# Fitting a minibinder to a DUF302 protein

The surface this binder covers is largely hydrophobic: aromatic and aliphatic side chains from several helices and neighbouring strands, with acidic residues along one edge. It belongs to a DUF302 domain-containing protein from Actinomycetes. All structures and outcomes here come from a model, and none has been checked by experiment.

Target sequence: MASPVADVAYEAHRLIVDTGAPFEEFRERYERAVPTLDTPLFEQFMEEDADWSTVQRATDQNAPHGFIIYWSFDNTALLRLAGDRWRSVQYLMGNHTIAQRMFHHDPAVMLYAPLRTEIYQDAEGVTRFAIDRPSAQFGGFGDPAITAVGIELDHKVAALLEFLGAPVPEQLTDGHSAPGAPGGARPNSS

Starting binder: SRDRRIKLALALQELGQLKAQFAFTGLLILALDDDARSPPSRYLKRALGVSPDAPGGREGRRILWRASKRQYERARRRIVRRIRRLLS

The binder has 88 residues, and its first helix supplies most of the interface. Each candidate is made from, and compared with, the best design so far, called the template.

## Along the first helix

A9L + L27R is predicted to be deleterious. In the template, binder Ala9 touches target Leu78, while Leu27 rests against target Leu37, Phe42 and His96. The model cannot place the candidate with confidence, perhaps because arginine brings a charge into greasy surroundings.

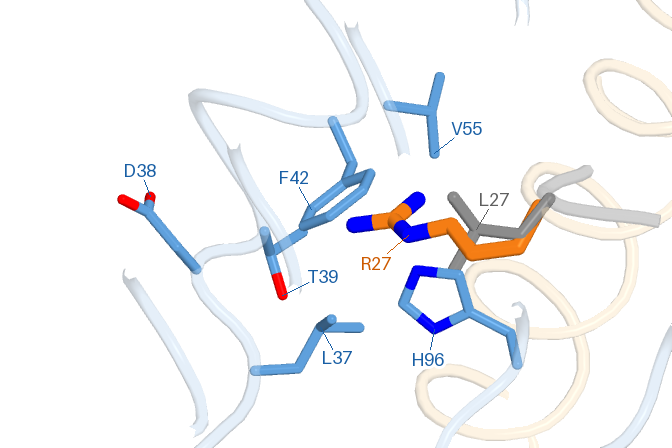
L27R near target Leu37, Phe42 and His96, with the old side chain gray, the new one orange and target residues blue. Throughout, dashed lines are the polar contacts of just the one model drawn; the discussion ignores those that don't recur across predictions.

A23G + L27N is also less likely to bind, by the model, and has no reliable pose. Binder Ala23 only grazes target Leu37, but glycine can destabilize a helix, and asparagine offers little of Leu27's nonpolar surface. Either could be responsible.

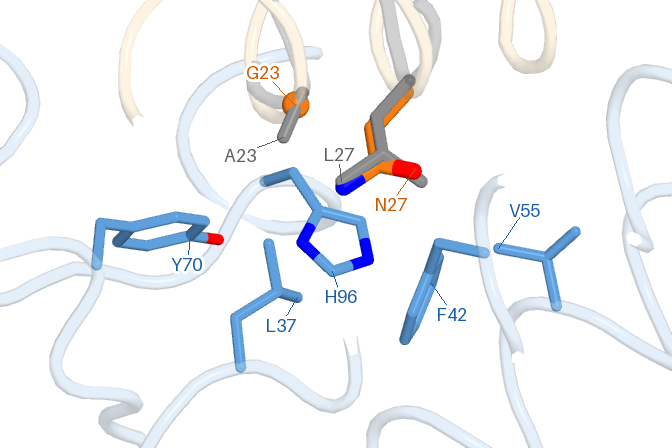
A23G + L27N near target Leu37, Phe42 and His96.

## The second helix and the target's Phe42 patch

With A47R, predicted affinity rises. Neither side chain at this second-helix position makes steady contact with the target. Binder Ile6 gains a contact with target Leu78, but it is far along the chain, and the contacts leave the gain unexplained. This candidate becomes the template.

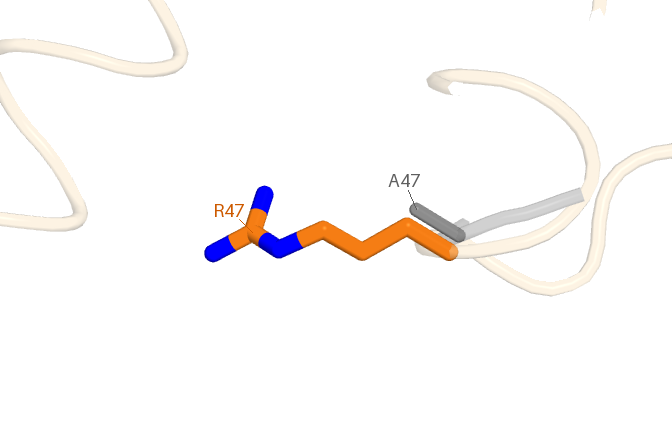
A47R, with no target residue close enough to draw.

F22Y + L44F is predicted to be neutral. Binder position 44 lies against target Phe103 as either leucine or phenylalanine, and Tyr22 just brushes target Glu43, where Phe22 had no steady contact. Binder Trp65 loses its hydrogen bond to target Glu47. The template stays.

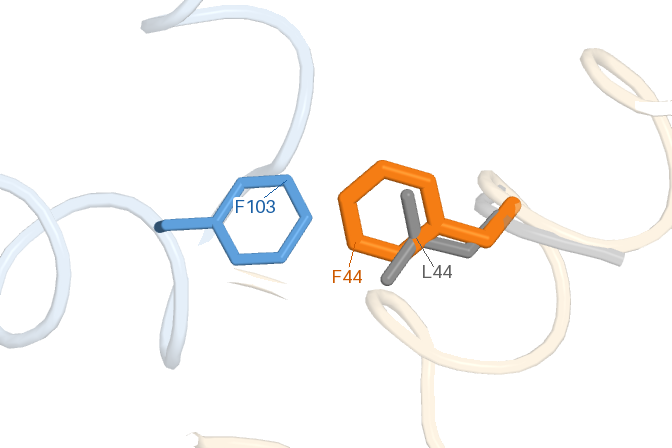
L44F beside target Phe103.

K19F + F22Y is expected to be a stronger binder. Two binder positions that lacked steady contacts now join the interface, Phe19 against target Thr39 and Tyr22 against target Phe42, although the Trp65 hydrogen bond is again lost. The added aromatic packing plausibly helps, and both substitutions are carried forward.

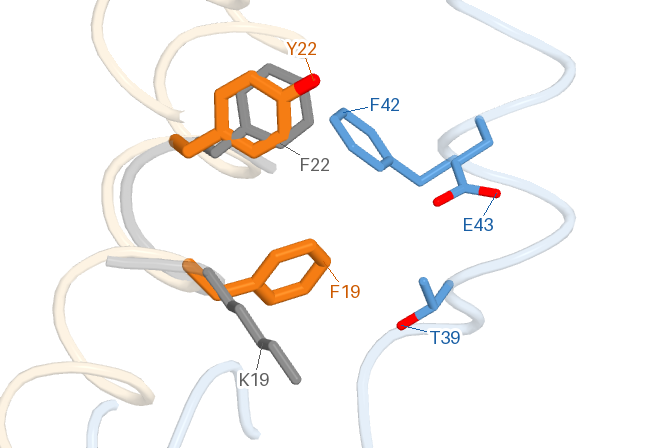
K19F + F22Y with target Thr39, Phe42 and Glu43.

## The target's strands and its Met46 patch

Q13G + L30H is predicted to be strongly deleterious, and the model finds no dependable pose. Binder Gln13 had lain across target Trp71 and Phe73 while hydrogen bonding to Gln90, none of which glycine's lone hydrogen can replace. Binder Leu30 had nestled among target Phe45, Met46, Asp49 and Trp52, a mostly nonpolar site that may suit histidine poorly.

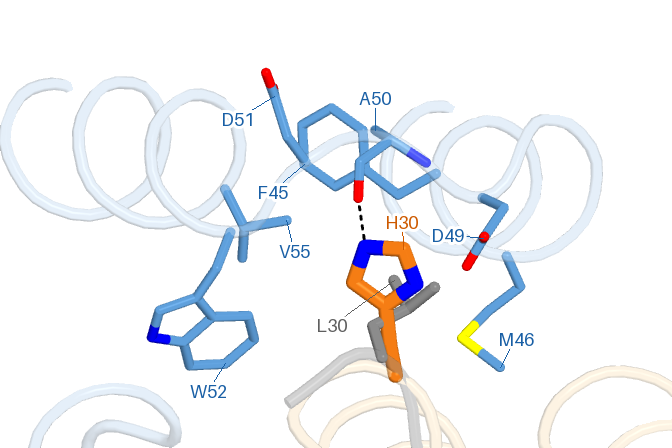
L30H among target Phe45, Met46, Asp49 and Trp52.

Predicted affinity falls sharply with Q13L + G26V, again without a trustworthy pose. Leucine cannot make binder Gln13's hydrogen bond to target Gln90. Binder Gly26 sits just within reach of target Phe42 and Met46, where a branched valine may not fit.

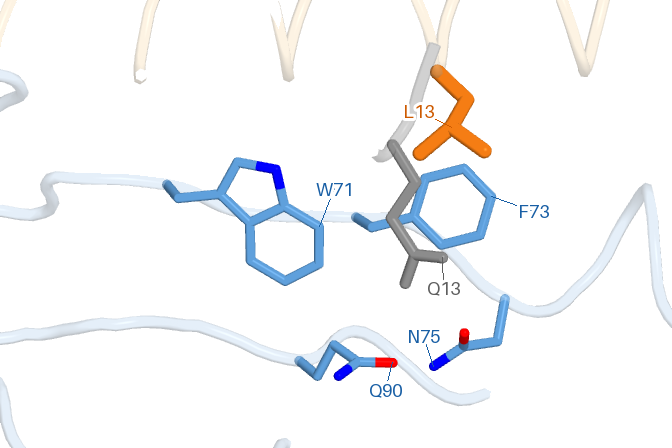
Q13L near target Trp71, Phe73 and Gln90.

## The target's Leu81 end and central pocket

R5Q + A9F is predicted to be beneficial. Binder position 5 keeps its contact with target Leu81. At position 9, alanine touched only target Leu78, whereas phenylalanine spans Phe73, Ala77 and Leu81. That broader hydrophobic contact is the likely reason, though neither substitution is tried alone. The template takes both.

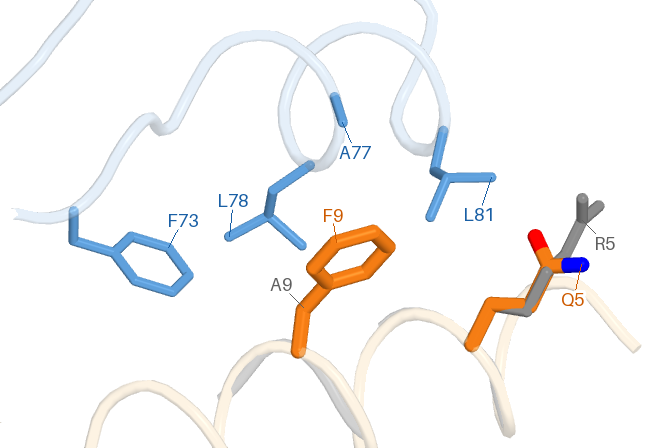
R5Q + A9F with target Phe73, Ala77, Leu78 and Leu81.

F9M + F24H is much less likely to bind, by the model. Binder Met9 reaches target Ala77, Leu78 and Leu81 but misses Phe73. Binder Phe24 had filled a pocket lined by target Tyr70, His96, Ala99, Met110, Ala113 and Pro114; the smaller, more polar histidine keeps only Tyr70, Met110 and Pro114. Packing thins at both sites.

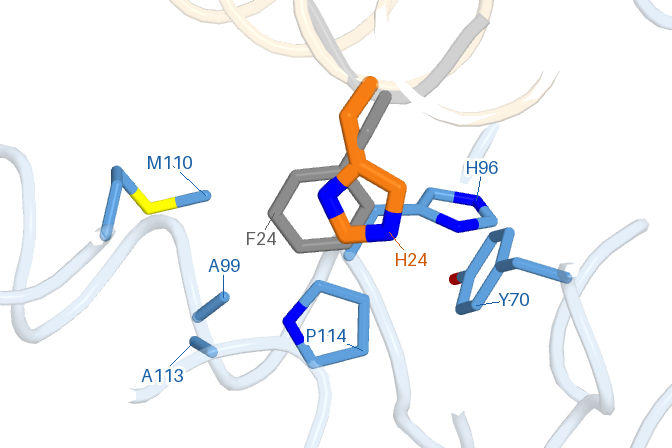
F24H among target Tyr70, His96, Ala99, Met110, Ala113 and Pro114.

## Around the target's Trp71 and Phe103

Q17V + L30S is expected to be a far weaker binder, and its placement is uncertain. Binder Gln17 had rested on target Trp71. Valine is shorter and less at home in a helix, while serine probably leaves Leu30's site by target Phe45 and Met46 underfilled.

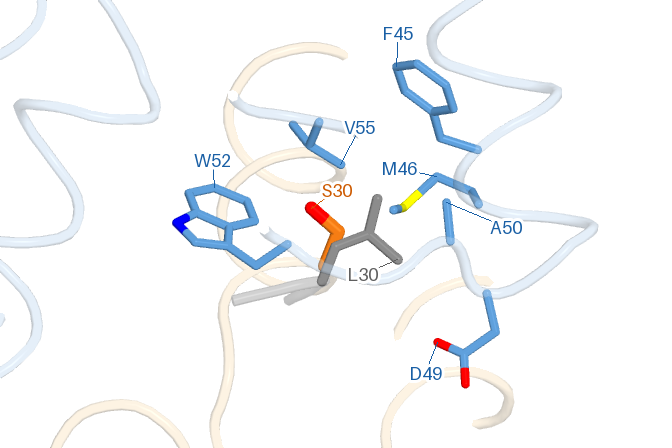
L30S near target Phe45, Met46 and Trp52.

Q17Y + Y43S is predicted to be harmful. Binder Tyr17 keeps target Trp71 and adds Leu92, and binder Lys69 forms a salt bridge with target Glu47. On the second helix, however, Ser43 holds on to target Pro107 but loses Phe103. Giving up that aromatic pairing may outweigh the gains.

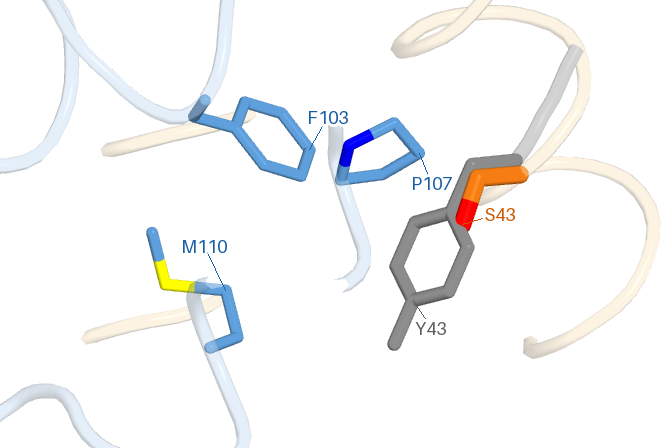
Y43S beside target Phe103, Pro107 and Met110.

For Q17L + L44G, predicted affinity drops steeply. Binder Leu17 still meets target Trp71, which gains a backbone hydrogen bond with binder Gln13. But Gly44 no longer touches target Phe103, binder Pro40 and Tyr43 lose it too, and Pro40 also leaves target His104. The second helix appears to lose its hold.

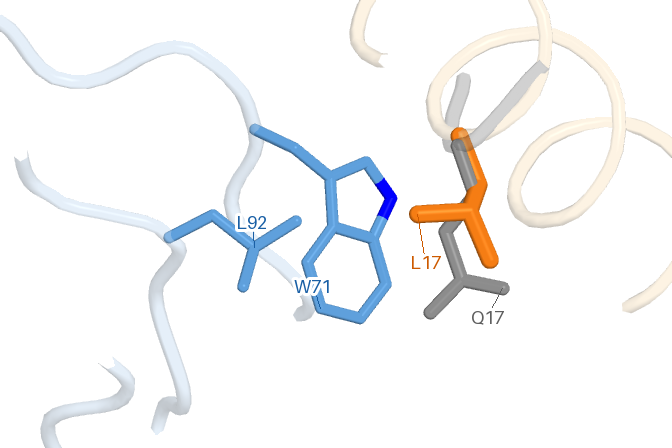
Q17L near target Trp71 and Leu92.

## Back at the target's Leu81 end

The model rates F9E + Q17F as much less likely to bind. Binder Phe17 covers target Trp71 and Leu92, and the Gln13 backbone bond and Lys69 salt bridge reappear. Binder Glu9, though, trades target Phe73, Ala77 and Leu81 for Leu78 alone. A carboxylate is probably a poor match for this nonpolar patch.

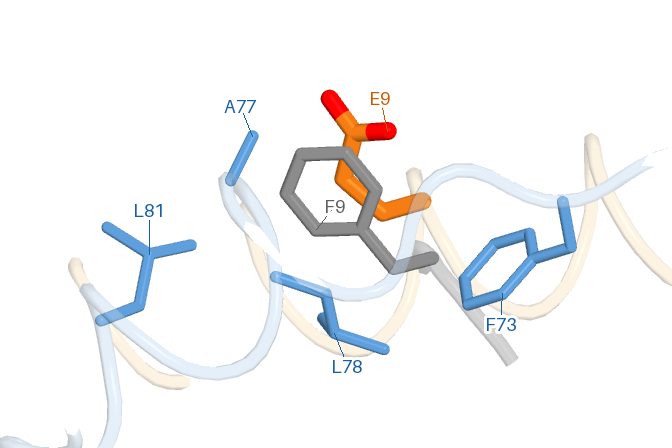
F9E with target Phe73, Ala77, Leu78 and Leu81.

I6V is predicted to be harmless, with no clear gain either. The shorter binder side chain keeps target Leu78 and lets go of Leu81, suggesting that this particular contact is dispensable. The template retains Ile6.

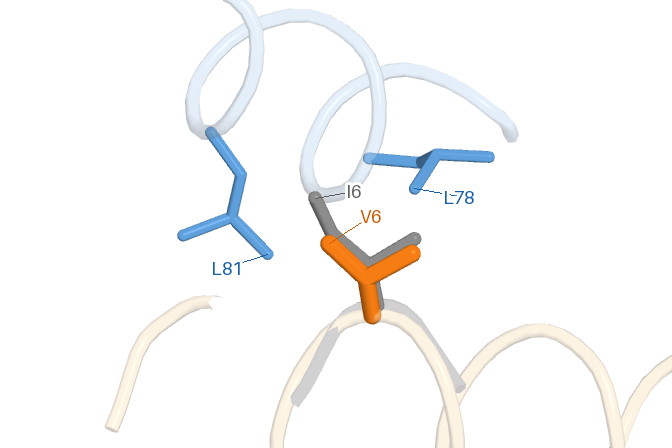
I6V beside target Leu78 and Leu81.

F9L + A23V is expected to be a much weaker binder. Binder Leu9 touches target Ala77 and Leu78, giving up Phe73 and Leu81. Binder Val23 adds target Leu37 to alanine's contact with Phe42, but binder Tyr22 loses Phe42, possibly through crowding.

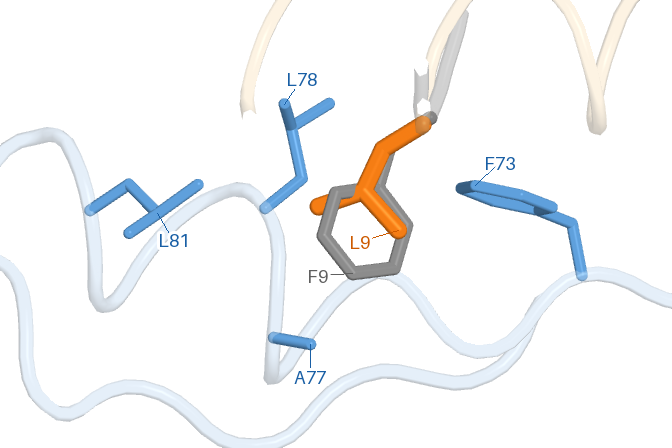
F9L near target Phe73, Ala77, Leu78 and Leu81.

## Between the target's Phe42 and His96

L27Y + L48F is predicted to be helpful. Binder Tyr27 keeps leucine's contacts with target Phe42 and His96 and extends to Phe45, Trp52 and Val55, while binder Leu30 gives up Trp52. Position 48 has no steady target contact before or after. A large ring filling this aromatic cleft is the likelier explanation, though the pair is not separated. Both enter the template.

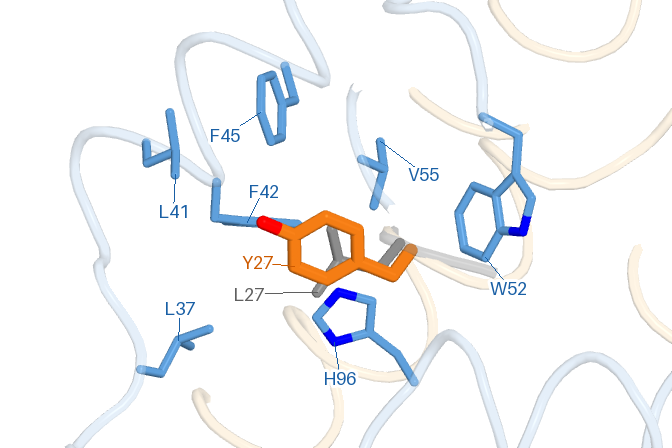
L27Y among target Phe42, Phe45, Trp52, Val55 and His96.

F24N + R58K is predicted to be severely deleterious, leaving the model unsure where the binder sits. Asparagine is small and polar for the pocket that binder Phe24 fills. On the third helix, binder Arg58 had formed a salt bridge with target Asp49. Lysine preserves the charge, so the lost ring is the more probable cause.

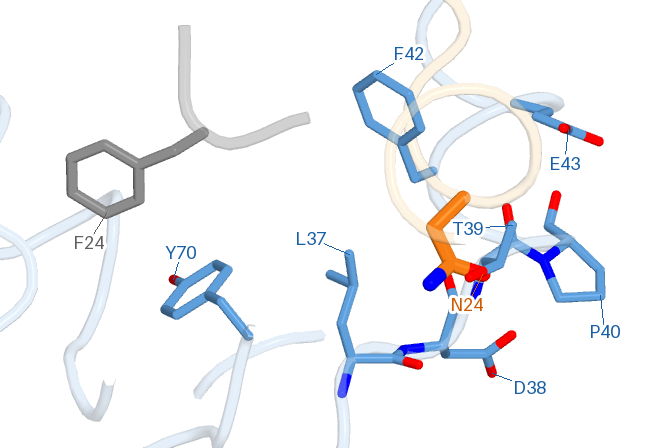
F24N laid onto the template's pose, with target Leu37, Thr39, Phe42 and Tyr70.

## What the target wants

The best design carries R5Q + A9F + K19F + F22Y + L27Y + A47R + L48F. It has a confidently modelled interface and is predicted to be far more likely to bind than the starting design.

Final binder: SRDRQIKLFLALQELGQLFAQYAFTGYLILALDDDARSPPSRYLKRRFGVSPDAPGGREGRRILWRASKRQYERARRRIVRRIRRLLS

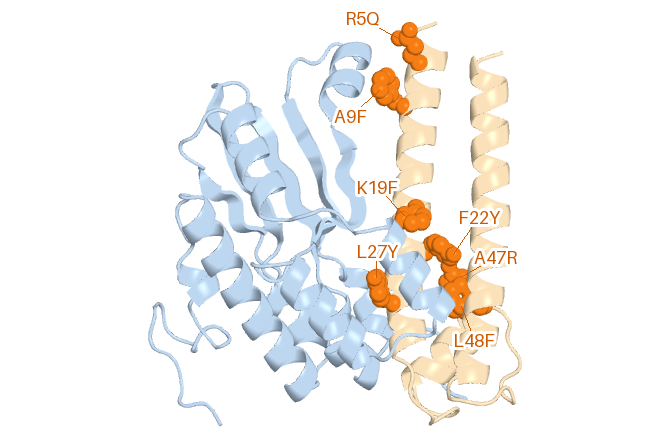
The final complex, with the target pale blue, the binder pale orange and side chains that differ from the start as orange spheres.

The predictions favor aromatic rings along the binder's first helix: Phe9 reaching target Phe73, Phe24 in the pocket by target Tyr70 and Met110, and Tyr27 in the cleft by target Phe42 and Trp52. Binder Phe19 and Tyr22 extend the coverage. Between these, the model prefers Gln13 for its hydrogen bond, small residues at 23 and 26, and Leu30 against target Met46.

On the binder's second helix, it favors Tyr43 and a bulky hydrophobe at 44 to hold target Phe103, plus Arg47 for reasons that remain unclear. Binder Arg58 and Arg61 pair with target Asp49 at the acidic edge, though their contribution is not isolated.

Most of these preferences rest on paired substitutions. Taken together, they argue against charged or small polar side chains at the hydrophobic anchors, against replacing Phe9 with an aliphatic residue, and against glycine where a side chain does the packing.